# Editing a minibinder against a RidA family protein

The surface considered here belongs to a RidA family protein. It centres on a helix whose exposed face mixes small alanines with polar side chains, and it is bordered by loops, one of them rich in aspartate. The binder is a 79-residue miniprotein of helices and strands.

Target sequence: MIPPTYHAYPFDAAFSEAVILDGLIYLSGHIGDDDDGHLAQGFDAEVHQMMANVAASLARFDRPLTALVSVKIILTNMNMRERFETLFATYFDGSPLPACTIFGAAALALEAAVEIECIAKL

Starting binder sequence: MSEERRRRRRYRFRALLIALSLAGDKSLEDIAAVALRVEDGLLRITAIFRDGSSQSIPLPGSPELAEEQAEFFREEIAR

Here is the predicted structure of the unmutated complex.
Amino acid sequence: MIPPTYHAYPFDAAFSEAVILDGLIYLSGHIGDDDDGHLAQGFDAEVHQMMANVAASLARFDRPLTALVSVKIILTNMNMRERFETLFATYFDGSPLPACTIFGAAALALEAAVEIECIAKL
Amino acid sequence: MSEERRRRRRYRFRALLIALSLAGDKSLEDIAAVALRVEDGLLRITAIFRDGSSQSIPLPGSPELAEEQAEFFREEIAR
């Protein structure tokens, strides 16, 4: 049995950016913040920035977004579920979509409207 | 801009180019050009591969930041 590998962020953080175990990549949650730590303005912008952040994290392991096998989507307003689903599908363009759970939370970091938790195939 | 911040931007730029390459089943060596366009409040980064195919990813850009982001990506390409 190969032990998990723990991959730190390039900055001080209280948790790993990713953990690899058994051919899977477990990513920490992502929101739509930019390189300066500012949240993108507006729901659609948050989704696009968030997905770009996930793509950048997966690129560290030479994996594309189509390597995602499971996602959890956390919204602070469930009325945005259908809009999220429309935007999310555009990132897969005919490729299989990952398993998906969408649920509500009272709040997210930086007052984000959306957060994603990802598991990808290494 | 601080050296640390400049390093983080370079790291992210390279990661996005790798992500675009992977989306097209390509490598960084397959990139012939990178196009940067501001459309509908988004900065769209397009990698154009040597076989003529392309891959794009949208980034949200405020009007204030869109030109700065585009300039940073252009500087990294010109290296």

All structures and binding outcomes here come from a computational assessment of the interface, not from measurement. Each mutant is made from the best design so far and compared with it. At first that is the starting design, which cannot be placed reliably on the target.

## A19M+L22Y

Binder Ala19 and Leu22, in helix 1 and without established contacts, become the larger methionine and tyrosine. Predicted binding is reduced. The mutant's placement is also uncertain, so contacts cannot explain the result.

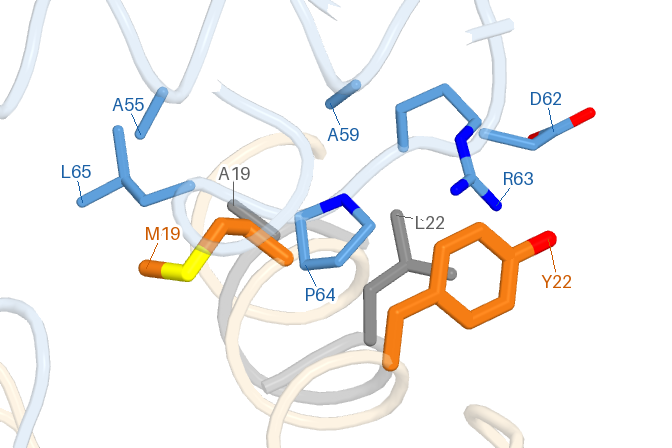
A19M+L22Y near target Ala55, Ala59 and Pro64, with old side chains in gray, new ones in orange and target residues in blue. Throughout, dashed lines are the polar contacts of just the one model drawn; some don't hold up in repeat predictions, and the text doesn't count them.

## R12L+P58L

Leucine replaces both Arg12 in the binder's helix 1 and Pro58 in its strand 3, neither of which has an assigned partner. The mutant comes out behind in the prediction. The added hydrophobic surface yields no dependable binding mode.

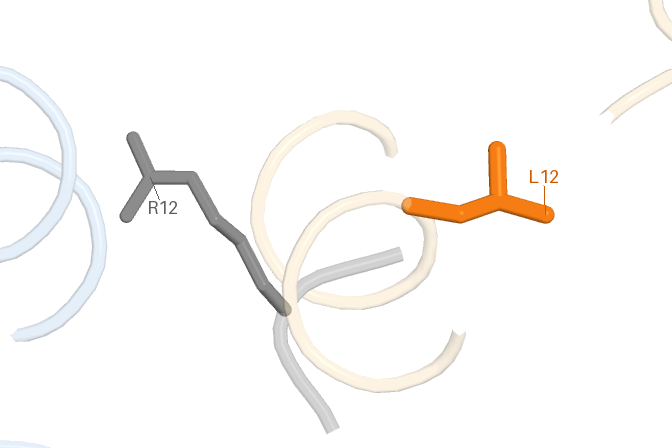
R12L, with the old binder laid onto the new pose and no target residue near enough to draw.

## R12M+A19L

In helix 1, where contacts remain unknown, binder Arg12 becomes methionine and Ala19 becomes leucine. This is a poorer predicted binder than the start. Its position is unresolved, leaving the cause open.

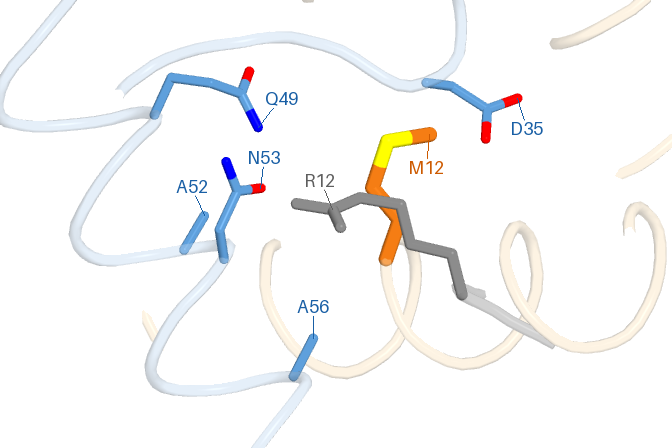
R12M beside target Asp35, Gln49, Ala52, Asn53 and Ala56.

## L16K+I57K

Lysines replace binder Leu16 in helix 1 and Ile57 in strand 3, hydrophobic residues with no defined partners yet. Predicted binding falls. No reliable interface emerges, although charge at these positions could plausibly disturb the binder's own packing.

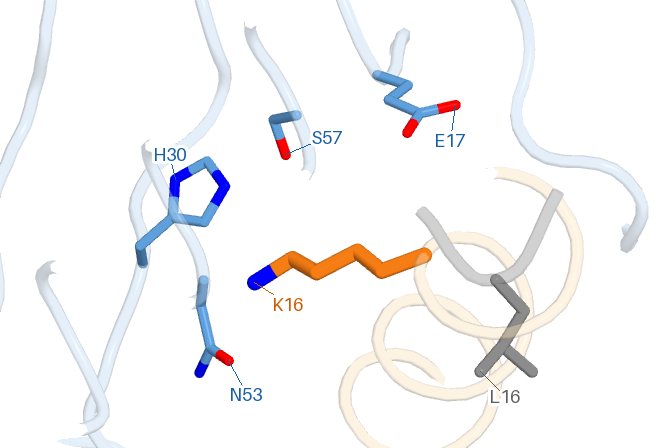
L16K near target Glu17, His30, Asn53 and Ser57, with the old binder laid onto the new pose.

## R8D+L22F

In the still unplaced helix 1, binder Arg8 becomes aspartate, reversing its charge, and Leu22 becomes phenylalanine. The pair is predicted to destabilize the complex, so the starting design stays. The geometry is too uncertain to supply a reason.

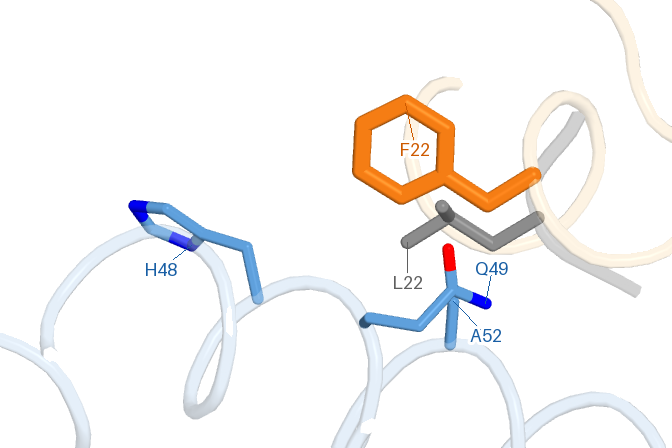
L22F near target His48, Gln49 and Ala52, with the old binder laid onto the new pose.

## R5Q+L65Y

Binder Arg5 in helix 1 becomes glutamine and Leu65 in helix 2 becomes tyrosine; neither has known contacts beforehand. Predicted binding is improved, and both edits are carried forward.

The binder now takes a defined position, with its Gln5 grazing target Asp36 and its Tyr65 resting against target His38. The aromatic contact may help settle the orientation, but neither edit is tested alone.

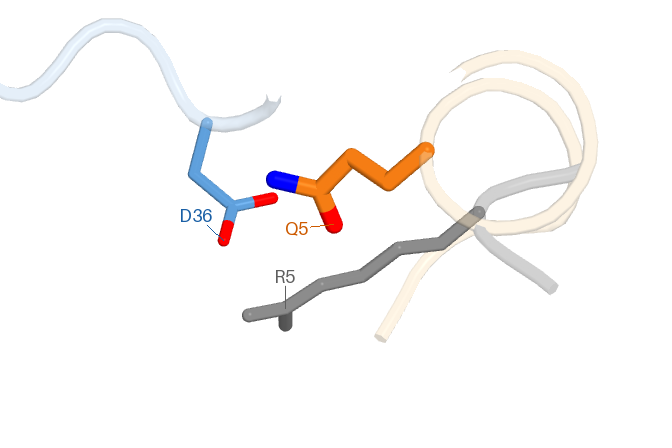
R5Q beside target Asp36.

## R12K+P60K

Lysine replaces binder Arg12, which forms a salt bridge with target Asp35 and a hydrogen bond to target Asn53. It also replaces binder Pro60 in strand 3, which sits against target Ala45, His48 and Gln49. The mutant is a far poorer predicted binder.

The defined placement disappears. Lysine lacks both arginine's broad hydrogen-bonding group and proline's compact ring, and either loss could be responsible.

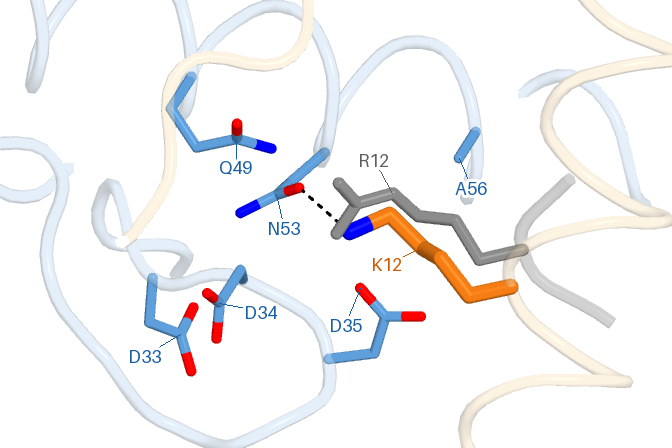
R12K near target Asp33, Asp34, Asp35 and Asn53.

## R12L+P63L

Binder Arg12, the partner of target Asp35 and Asn53, becomes leucine, as does binder Pro63, which touches target Gln41 from helix 2. Predicted binding is greatly reduced, and the binder can no longer be positioned reliably. Leucine cannot reproduce arginine's polar bonds, a likely cost, though P63L may contribute.

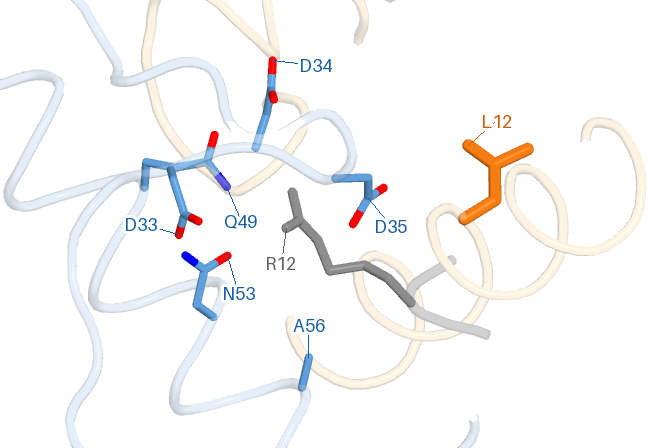
R12L laid onto the earlier design's pose, near target Asp33, Asp34, Asp35 and Asn53.

## F13W+I18K

In helix 1, binder Phe13, which has no consistent target contact, becomes tryptophan, and binder Ile18, which lies against target Ala59, becomes lysine. The mutant comes out far ahead in the prediction and becomes the best design so far.

Binder Lys18 keeps the contact with target Ala59 and adds a salt bridge to target Asp62, a good use of a hydrocarbon stem with a charged tip. Binder Arg9 also pairs with target Asp35, while binder Leu22 and Leu59 reach target Ala59 and Ala52, respectively. The salt bridges plausibly explain the gain, although binder Trp13, still without a regular partner, could act indirectly.

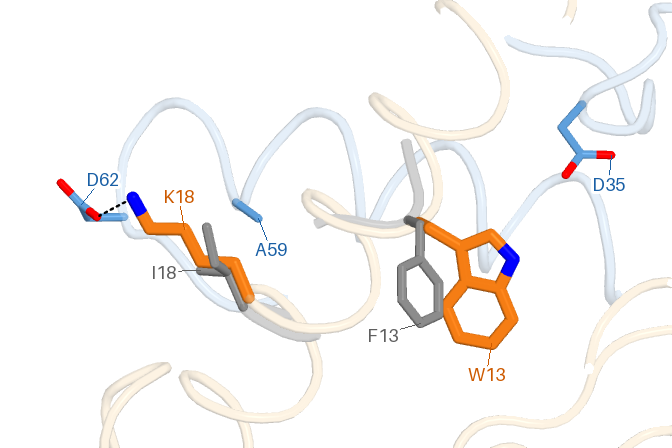
F13W+I18K with target Asp35, Ala59 and Asp62.

## I57F+P60K

Binder Ile57, which meets target Ala52, becomes phenylalanine, and binder Pro60, nestled among target Ala40, Ala45, His48 and Gln49, becomes lysine. These edits are predicted to destabilize the complex severely.

As in the earlier P60K mutant, no trustworthy arrangement remains. This suggests that a long, charged side chain fits the proline's site poorly, though each case includes another edit.

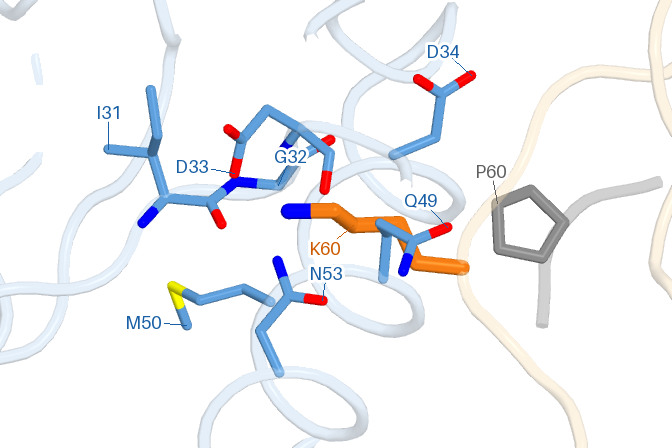
P60K laid onto the earlier design's pose, near target Ile31, Asp33, Gln49 and Asn53.

## R12K+P58I

Binder Arg12, now hydrogen-bonded to target Asn53 and the backbone of target Asp33 and Asp34, becomes lysine. Binder Pro58, against target Tyr91, becomes isoleucine. Predicted binding is reduced.

Binder Lys12 pairs with target Asp35 and bonds to target Asn53 but misses the backbone, while binder Ile58 only brushes target His48. The binder's Arg9 salt bridge and Leu59 packing are lost too. Positive charge alone seems insufficient at position 12.

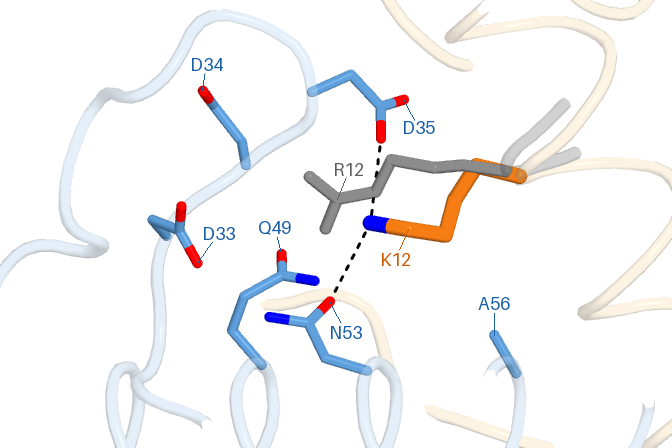
R12K with target Asp33, Asp34, Asp35, Gln49 and Asn53.

## R12K+L59R

Lysine again replaces binder Arg12 between the target's aspartate loop and Asn53, and arginine replaces binder Leu59, which rests on target Gln49 and Ala52 from strand 3. The mutant falls far behind in the prediction.

Binder Arg59 forms a salt bridge with target Asp35 and a hydrogen bond to target Gln49, but binder Lys12 makes no polar bonds and binder Arg9 loses its salt bridge. The new arginine may compete with helix 1 for the same aspartate.

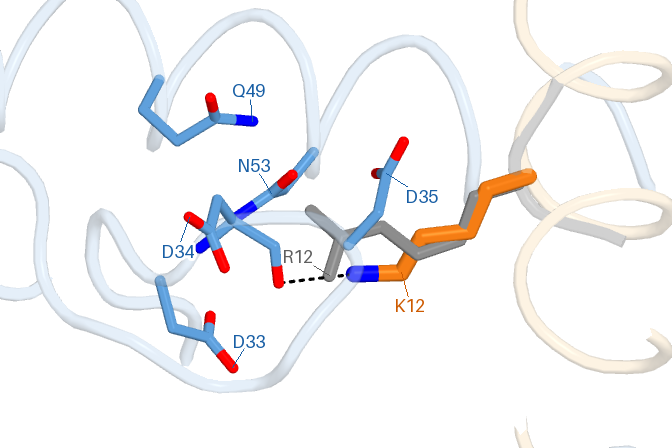
R12K beside target Asp33, Asp34, Asp35, Gln49 and Asn53.

## A15M+P63E

Binder Ala15, facing target Ala56 from helix 1, becomes methionine, and binder Pro63, now without a lasting contact, becomes glutamate. The result is a better predicted binder, and both edits are kept.

Binder Met15 spans target Ala56 and Arg60, and binder Arg8 gains contact with target Phe11, although binder Leu59 loosens. Methionine's reach probably covers more of the target helix. Binder Glu63 finds no regular partner, but an indirect contribution remains possible.

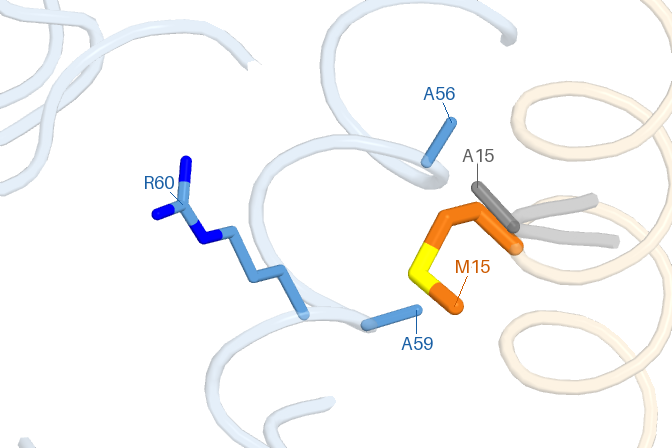
A15M with target Ala56, Ala59 and Arg60.

## I57F+P58I

Binder Ile57 and Pro58, which contact target Ala52 and His48, respectively, become phenylalanine and isoleucine. Predicted binding declines.

Binder Phe57 covers target Ala52 and Ala55, binder Ile58 skims target His48, and binder Tyr65 gains a hydrogen bond to target Asp34. These contacts do not readily explain the decline.

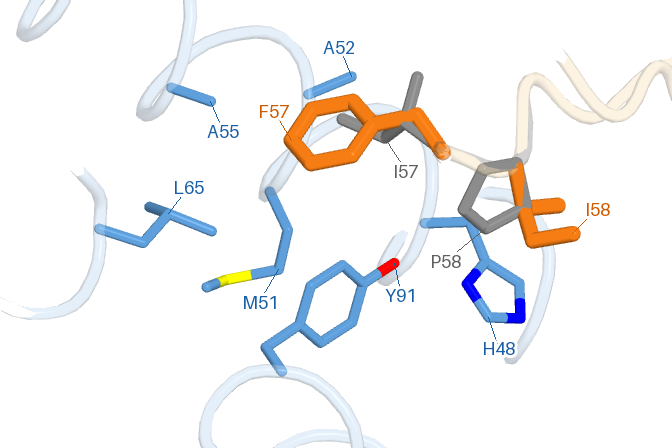
I57F+P58I near target His48, Ala52, Ala55 and Tyr91.

## K18S+L22K

Serine replaces binder Lys18, which pairs with target Asp62 and bonds to the backbone of target Ala59. Lysine replaces binder Leu22, which lies across target Ala59, Asp62, Arg63 and Pro64. Predicted binding drops sharply.

The complex loses its defined geometry. Serine is probably too short for the old bonds, and a charge one helical turn along seems a poor exchange for leucine's packing.

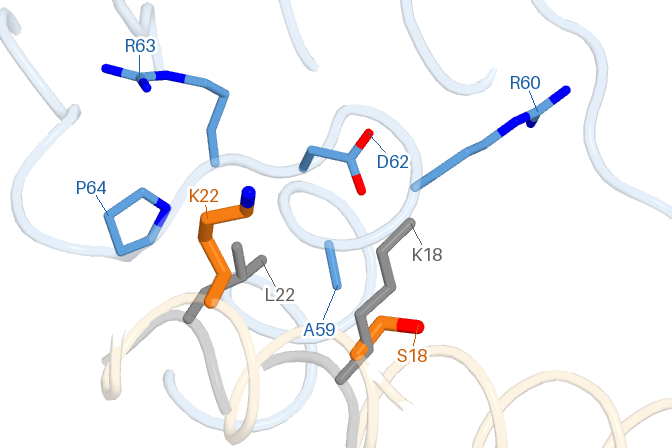
K18S+L22K near target Ala59, Asp62, Arg63 and Pro64.

## R9S+R12V

Binder Arg9, salt-bridged to target Asp35 and Asp36, becomes serine, and binder Arg12, in contact with target Asp35 and Asn53, becomes valine. This is a much poorer predicted binder, with no dependable placement. Removing both arginines likely leaves the acidic loop without its main partners.

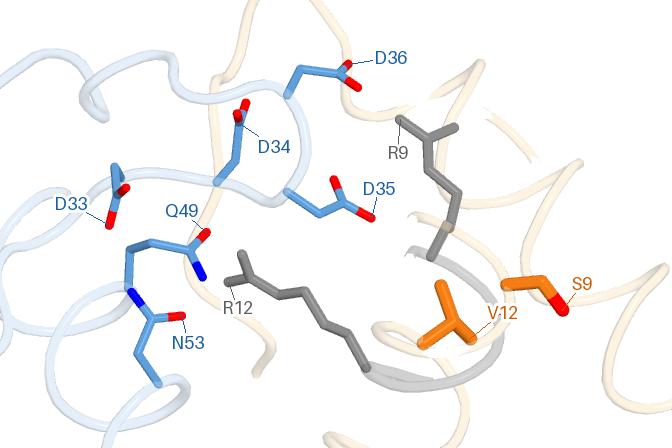
R9S+R12V laid onto the earlier design's pose, near target Asp35, Asp36 and Asn53.

## Y11G+L42P

Binder Tyr11 in helix 1, against target Pro10, becomes glycine, and binder Leu42 in strand 2, against target His48, becomes proline. The edits are predicted to destabilize the complex greatly.

Both contacts vanish, as do those of binder Arg8 with target Phe11 and the salt bridge from binder Arg9 to target Asp35. Glycine tends to weaken helices and proline to disrupt strands, so the fold may suffer as well.

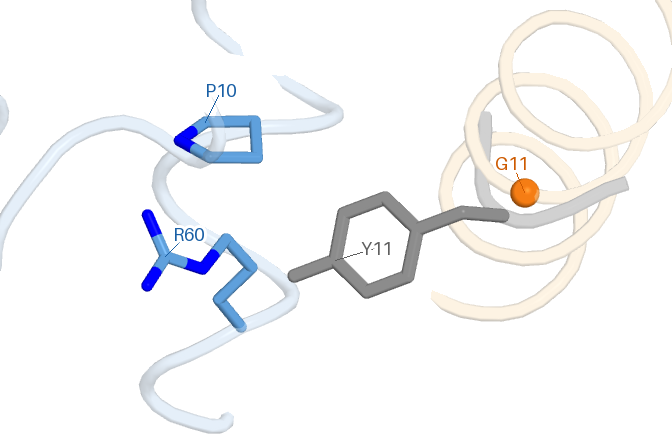
Y11G with target Pro10 and Arg60.

## P58I+L59Q

Binder Pro58, against target His48, becomes isoleucine, and binder Leu59, only lightly touching target Gln49 and Ala52, becomes glutamine. The mutant comes out ahead in the prediction, and both edits are retained.

Binder Ile58 holds the contact with target His48, while binder Gln59 makes only glancing contacts. Binder Arg12 regains a hydrogen bond to the backbone of target Asp33, and binder Tyr65 leans on and bonds to target Asp35. The benefit may come from better seating at the acidic loop. Since P58I also appears in poorer mutants, its value may depend on the accompanying edit.

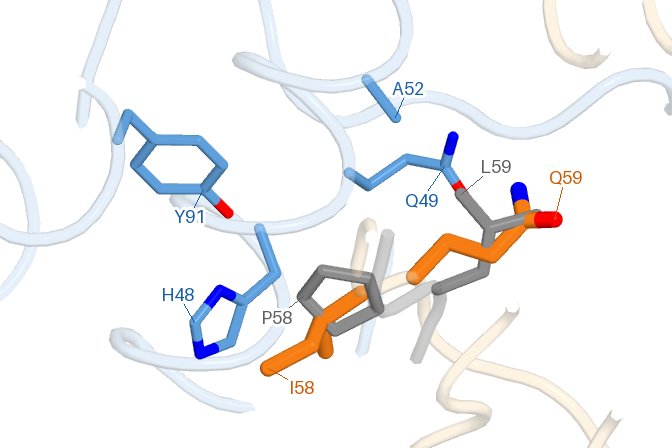
P58I+L59Q with target His48, Gln49, Ala52 and Tyr91.

## I57L+I58Q

Binder Ile57, on target Ala52, becomes leucine, and binder Ile58, on target His48, becomes glutamine. Predicted binding is strongly reduced.

Binder Leu57 loses regular contact, and binder Gln58 merely grazes target His48, Ala52 and Tyr91. The binder's Arg12 backbone bond and Tyr65 packing at the acidic loop also go. Isoleucine's β-branched shape suits strands and may hold this segment in position.

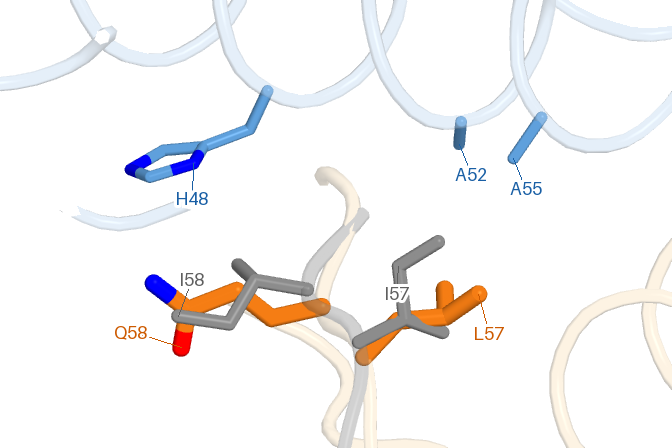
I57L+I58Q near target His48, Ala52 and Ala55.

## The resulting design and the target's preferences

The best design overall carries R5Q+F13W+A15M+I18K+P58I+L59Q+P63E+L65Y. It is a far better predicted binder than the start, and its interface is modelled with confidence.

Final binder sequence: MSEEQRRRRRYRWRMLLKALSLAGDKSLEDIAAVALRVEDGLLRITAIFRDGSSQSIIQPGSEEYAEEQAEFFREEIAR

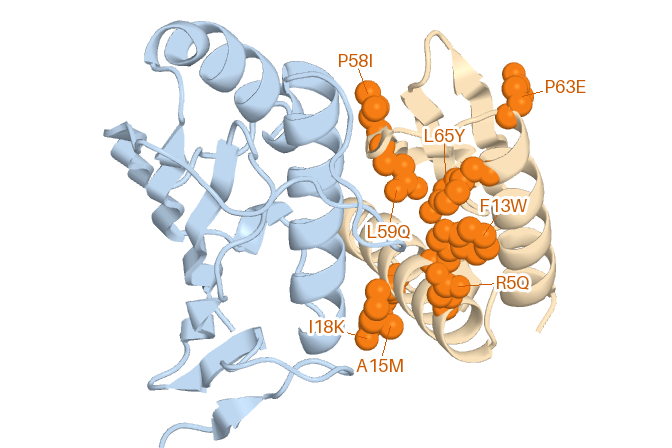
The whole final complex, with the target in pale blue, the binder in pale orange and side chains that differ from the start as orange spheres.

Because every mutant combines edits, preferences at single positions are inferences. The predictions favor a binder helix that presents positive charge to both acidic regions of the site. At one end, binder Arg9 pairs with target Asp35 and Asp36, and binder Arg12 links the backbone of target Asp33 to target Asn53. Binder Tyr65 supports them with a hydrogen bond to target Asp35. At the other end, a long, basic side chain, binder Lys18, reaches target Asp62.

Along the target helix, the predictions favor nonpolar side chains: binder Met15 on target Ala56 and Arg60, binder Leu16 and Ile57 on target Ala52, binder Ala19 on target Ala55, and binder Leu22 on target Ala59 and the following loop. Binder Leu42 and Ile58 cover target His48, and the compact binder Pro60 fits against target Ala40, Ala45 and Gln49. At the edge, binder Tyr11 and Arg8 rest on target Pro10 and Phe11.

The predictions disfavor mutants that replace binder Arg12, even with lysine, or shorten binder Arg9 or Lys18. They also argue against lysine at binder positions 16, 22, 57 and 60, arginine at 59, and aromatic rings at 22 or 57. The favored binder keeps its β-branched residues in strand 3 and avoids introducing glycine or proline where helix 1 and strand 2 meet the target.